# A nanobody against an RNase H family protein

The target is an RNase H family protein from *Clostridium scindens*.

Target sequence: MYEIHIFTSVDSANTRKSKKTYQYRLTWKKEVREGTGEIEGTLHEATLQALVEAMRRINQSCKIHIHSGDRYVLNMIDSQLDRWAGNGFRTAKGEPVQSKGLWEELWRLAKGQLIITEKGE

Starting nanobody: QVQLVESGGGLVQAGGSLRLSCAASGYISDDYVLGWFRQAPGKEREGVAAMKWSSSSTLYADSVKGRFTISRDKGKNTVYLQMDSLKPEDTATYYCAAGLARSWPDEIDQWGQGTQVTVSS

Structure prediction before any mutation:
Amino acid sequence: MYEIHIFTSVDSANTRKSKKTYQYRLTWKKEVREGTGEIEGTLHEATLQALVEAMRRINQSCKIHIHSGDRYVLNMIDSQLDRWAGNGFRTAKGEPVQSKGLWEELWRLAKGQLIITEKGE
Amino acid sequence: QVQLVESGGGLVQAGGSLRLSCAASGYISDDYVLGWFRQAPGKEREGVAAMKWSSSSTLYADSVKGRFTISRDKGKNTVYLQMDSLKPEDTATYYCAAGLARSWPDEIDQWGQGTQVTVSS
């Protein structure tokens, strides 16, 4: 079983929508894969986009450690993602969760993976 | 710490099915993974399937993917291994294991006693 670490970063901690440059890095054993991109979005949307792109590069069942400074995203992965998948990605008031499409894609990519969030190593 | 007791092993013909159960005593932390290992005579113990106690996050060895299914019943404090399309090479002692997700599978906190599965040709 592979053990993969994903590290994400965004060029700005600004939470308002703006142009963000994001990066991700996957490591396992001595191997490294990296990627970068740009998005018009919030900090959380940039973090999610980076995670989605990193997860798309994983094609087998793995133990995955997600490292990110975006603790909101990590907390939502831990506390809400299963519940959202079970209720159609809706808030308690029944409205679609913010960035529903990115959360749906992350859920789909996480199938068959053991996910560990790393909050402030 | 939890104590783990396996049951459900036995003798079955190739192509058959068995369902293993692992009853846990005590509280299982949301940070735990429960899973199954197996060991055939003269071979090293190998991971078979694992899942987080708190979520639907699961892993399978390539050799059993599509044939075996891990599940749990939190109300009964029990994890299951449904084994379908059994082959003679699945013959082994099957062990339930529990440990922290962060350390899985390198550090296991608790092992069960094992239950024998024998698949005849």

All structures and effects on binding described here are computed predictions, with no experimental measurement behind them.

## CDR2 and the target strand around Leu114

The first step, S57A (numbering runs sequentially along each chain), is predicted to impair binding. The binder's Ser57 hydrogen-bonds to the backbone of target Gln113 and Ile115 and rests against Leu114. Alanine has no hydroxyl to offer that strand, which probably explains why the variant finds no reliable pose. The starting design remains the running best.

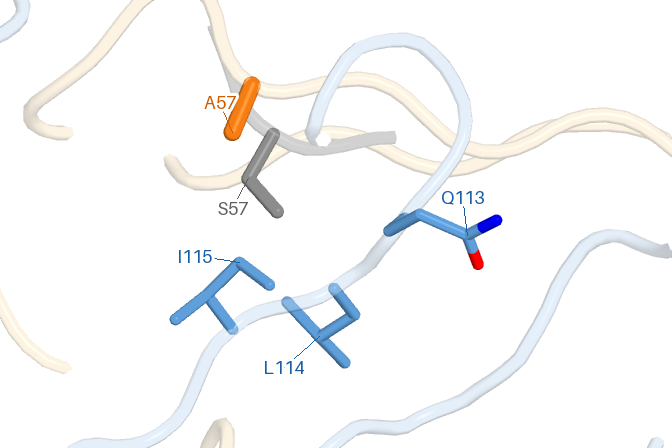
S57A beside target Gln113, Leu114 and Ile115, with the old side chain in gray, the new one in orange and target residues in blue. Throughout, dashed lines are the polar contacts of just the one model drawn; the text counts only contacts that most of the models share.

Next door, T58Y is predicted to be neutral. The binder's Thr58 only grazes target residues 112 to 114, whereas tyrosine lies against Lys111 and Gly112 and makes a main-chain hydrogen bond with Gln113. Meanwhile, binder Ser57 loses its packing against target Leu114, as does binder Leu59 against target Cys62. Gains and losses may cancel, and threonine stays.

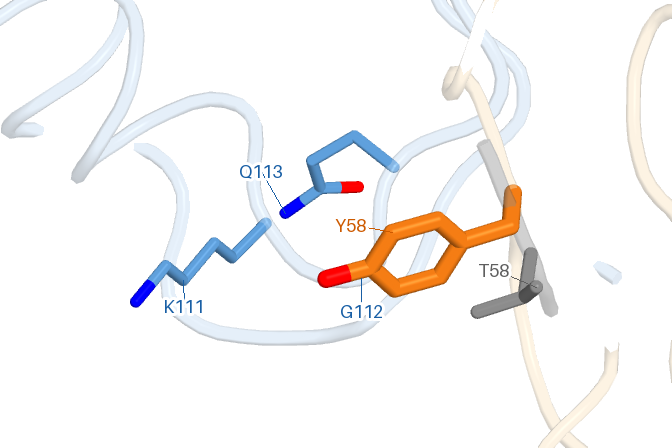
T58Y with target Lys111, Gly112 and Gln113.

With S56F, the modelled interaction is essentially unchanged. The binder's Ser56 hardly reaches target Asp82, while the phenyl ring settles against Leu81, Asp82, Trp107 and Ala110. The contacts do not explain why this extra packing brings no benefit, and the substitution is set aside.

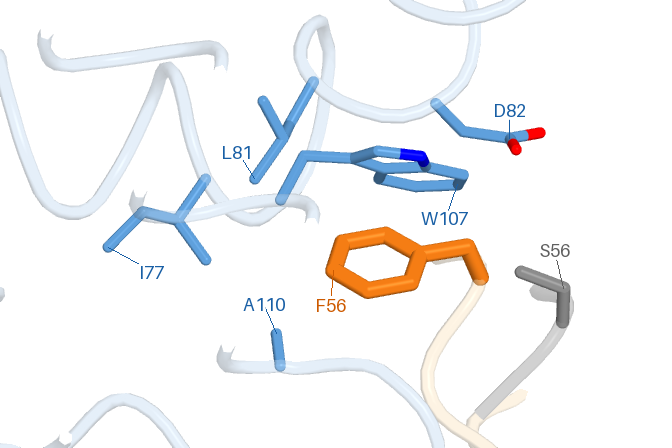
S56F among target Ile77, Leu81, Asp82, Trp107 and Ala110.

L59K is predicted to be strongly deleterious. The binder's Leu59 nestles against target Met1, Ser61 and Cys62, and with lysine there is no convincing docked arrangement. The likely cost is putting a charged group, which needs water or a countercharge, where a hydrophobic side chain fitted.

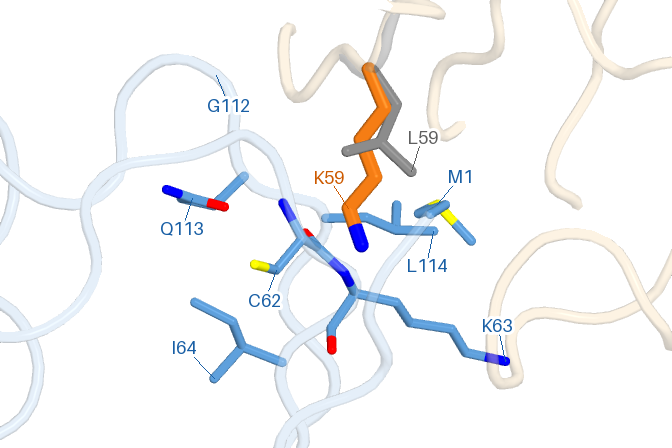
L59K overlaid on the earlier design's pose, near target Met1, Cys62, Lys63 and Leu114.

## The loops facing target Lys63 and Asp82

In CDR3, S103E leaves predicted binding about where it was. Serine and glutamate alike only brush target Lys63. Opposite charges might be expected to pair, but no salt bridge appears, and the binder keeps Ser103.

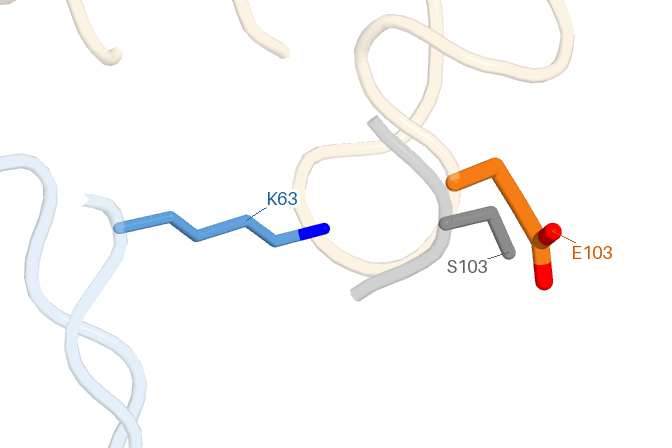
S103E next to target Lys63.

Back in CDR2, S56Y is predicted to be neutral. Tyrosine replaces serine's glancing contact with packing against target Leu81, Asp82 and Ala110, and binder Arg102 gains contact with target Ile116. Position 56 thus seems to tolerate either aromatic ring without profiting from it, and the running best is still the starting design.

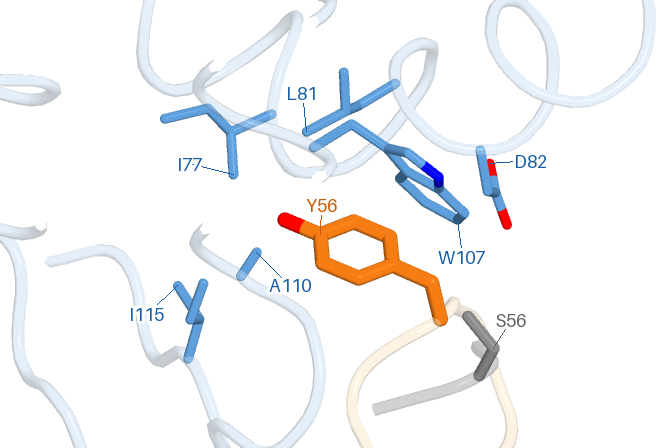
S56Y with target residues including Leu81, Asp82, Trp107 and Ala110.

The modelled interaction gets weaker with W104L. The binder's Trp104 hydrogen-bonds through its backbone to target Lys63, and the leucine variant cannot be placed with confidence. Leucine has the same backbone groups, so the side chain presumably matters indirectly, perhaps with a flat ring holding CDR3 in shape. The substitution is dropped.

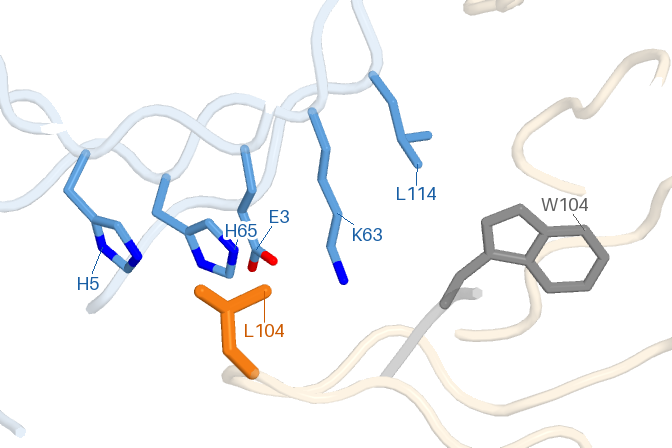
W104L overlaid on the earlier design's pose, with target Glu3, His5, Lys63, His65 and Leu114.

S103G has no appreciable effect on predicted binding and is not kept. Glycine, like serine, makes only marginal contact with target Lys63. Since neither adding a charge nor removing the side chain matters, this binder position appears to contribute little.

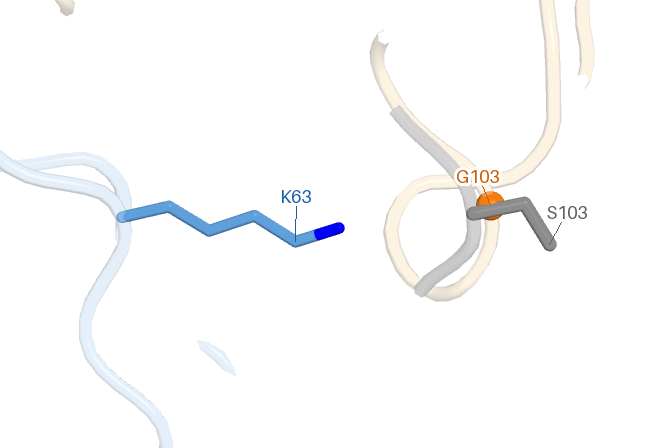
S103G next to target Lys63.

S55T is predicted to improve binding. The binder's Ser55 just skims target Asp82, whereas threonine sits against Asp78, in a helical part of the target. Its extra methyl group may fill a small gap while the hydroxyl stays compatible with the acidic surface. This variant becomes the running best.

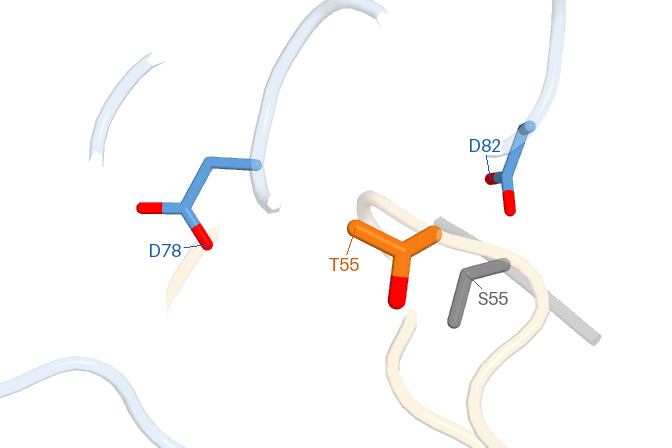
S55T with target Asp78 and Asp82.

## CDR1 and CDR2 at target Leu114 and Ile115

Repeated on the Thr55 background, S57A is predicted to impair binding severely. Binder Ser57 still hydrogen-bonds to the backbone of target Gln113 and Ile115, and alanine again leaves no dependable pose. Seeing this in two backgrounds strengthens the inference that the hydroxyl anchors CDR2 to the strand, and serine is retained.

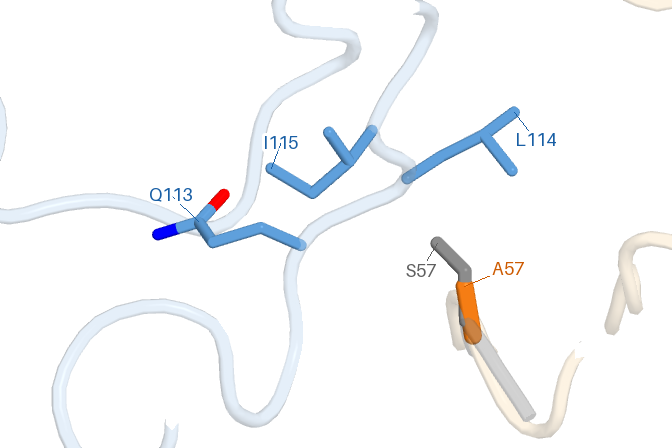
S57A with target Gln113, Leu114 and Ile115.

In CDR1, V33R makes the modelled interaction much weaker. The binder's Val33 forms a hydrophobic contact with target Leu114, while the arginine variant has no well-defined position on the target. A long, charged side chain is probably a mismatch in both size and polarity, so valine stays.

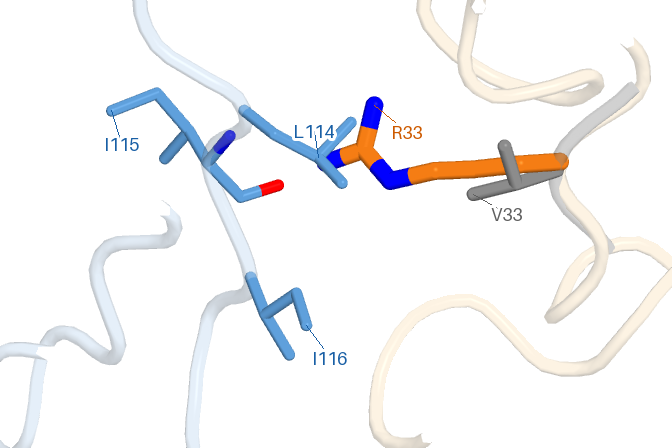
V33R overlaid on the earlier design's pose, beside target Leu114, Ile115 and Ile116.

K52F, in CDR2, is predicted to be highly deleterious. Binder Lys52 leans on target Leu114 and hydrogen-bonds to the backbone of Ile115, but phenylalanine yields no trustworthy complex. A rigid ring may fit poorly where a flexible chain with a polar tip lay, and it removes a positive charge near target Asp78. The running best keeps its lysine.

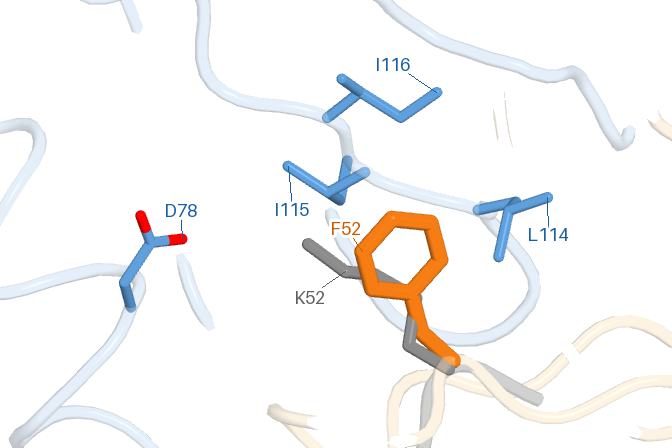
K52F overlaid on the earlier design's pose, with target Asp78, Leu114, Ile115 and Ile116.

## CDR3 around target Lys63 and Ile116

W104Y is predicted to be beneficial, and it joins S55T in the running best. Binder Tyr104 preserves tryptophan's backbone hydrogen bond to target Lys63. Taken with the leucine result, this suggests that the position prefers an aromatic ring and that the smaller, more polar one fits better, although the contacts do not clearly explain the gain. Binder Lys52 loses its hydrogen bond to target Ile115 in this step, so that bond alone is unlikely to account for the K52F result.

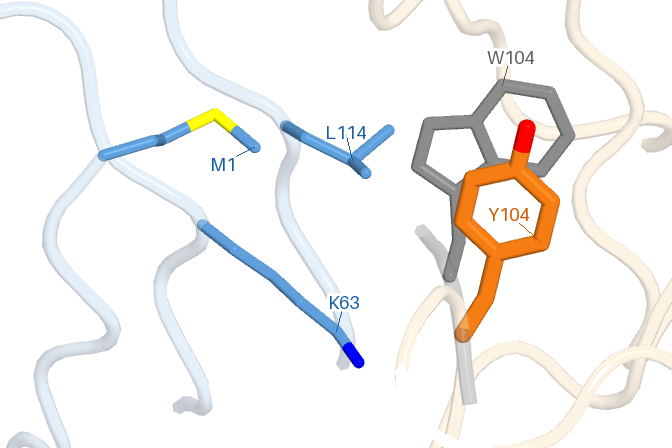
W104Y with target Met1, Lys63 and Leu114.

A101L greatly weakens the modelled interaction and is discarded. The binder's Ala101 tucks against target Ile116 and hydrogen-bonds through its backbone to Lys63. Leucine, though larger, scarcely touches either. There is probably room for little more than a methyl group, so extra bulk pushes the loop away.

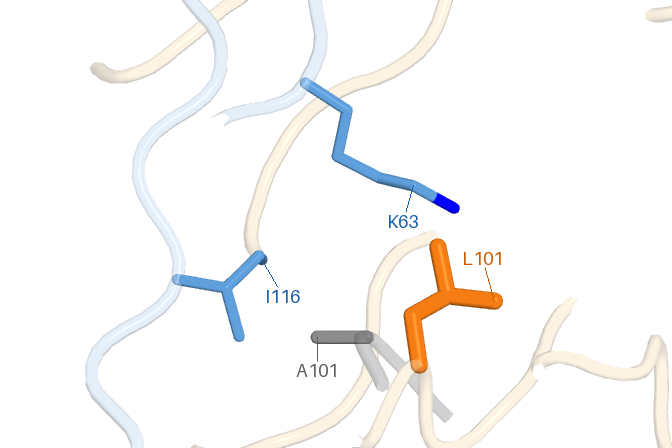
A101L with target Lys63 and Ile116.

The neighbouring substitution L100K is predicted to improve binding and is carried forward. Neither leucine nor lysine at binder position 100 makes a persistent contact with the target, so the contacts offer no explanation. Lysine might suit an exposed position or influence the loop's shape, but that is conjecture.

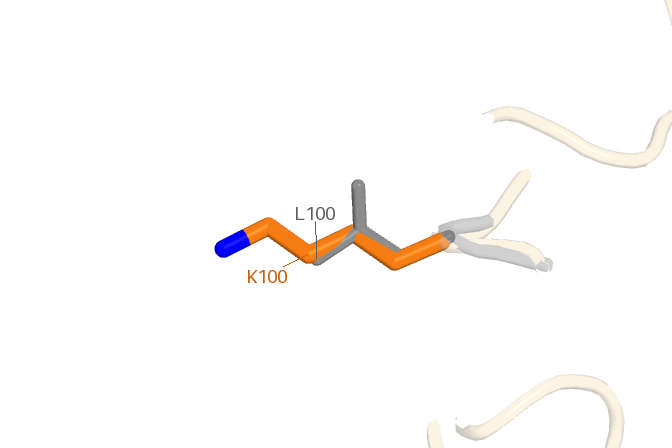
L100K, with no target residue close enough to be drawn.

## The whole interface

The best design overall combines S55T, L100K and W104Y. It is predicted to bind far better than the starting nanobody, and its interface is modelled with confidence.

Final nanobody: QVQLVESGGGLVQAGGSLRLSCAASGYISDDYVLGWFRQAPGKEREGVAAMKWSTSSTLYADSVKGRFTISRDKGKNTVYLQMDSLKPEDTATYYCAAGKARSYPDEIDQWGQGTQVTVSS

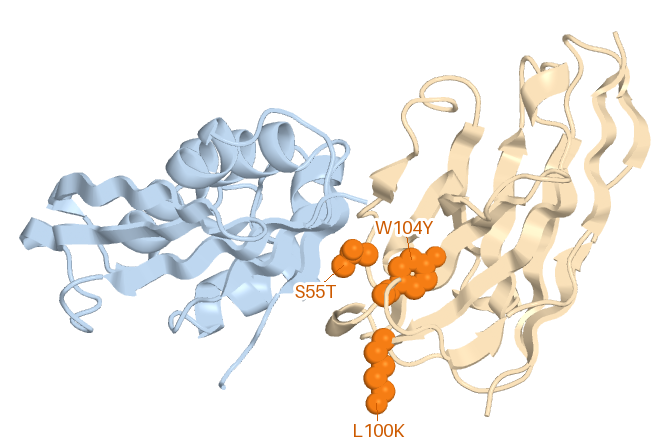
The final complex, with the target in pale blue, the binder in pale orange and the side chains that differ from the start as orange spheres.

Along the target strand from Gln113 to Ile116, the predictions favor backbone hydrogen bonds flanked by compact hydrophobic packing. The binder's Ser57 supplies the hydroxyl, and Thr58 adds a main-chain bond. Binder Val33 and Leu59 both cover target Leu114, with Leu59 also meeting target Met1, Ser61 and Cys62, while framework Lys65 of the binder hydrogen-bonds to that serine.

At target Asp78 and Asp82, they favor polar and positive partners. In the final model, binder Lys52 forms a salt bridge with Asp78, binder Thr55 rests against the same residue, and binder Ser56 hydrogen-bonds to Asp82.

In CDR3, they favor a loop that presents the backbone of Ala101, Arg102 and Tyr104 to target Lys63, with Arg102 also pairing with target Glu118. That appears to call for a small side chain at binder position 101 and an aromatic one at 104, where tyrosine does best of those tried and joins Pro105 against target Met1. Lysine is preferred to leucine at binder position 100.

The predictions argue against removing the hydroxyl at binder position 57, placing long positive side chains at 33 or 59, and using phenylalanine at 52 or leucine at 101 or 104. Aromatic rings at 56 or 58 add contact without improving predicted binding.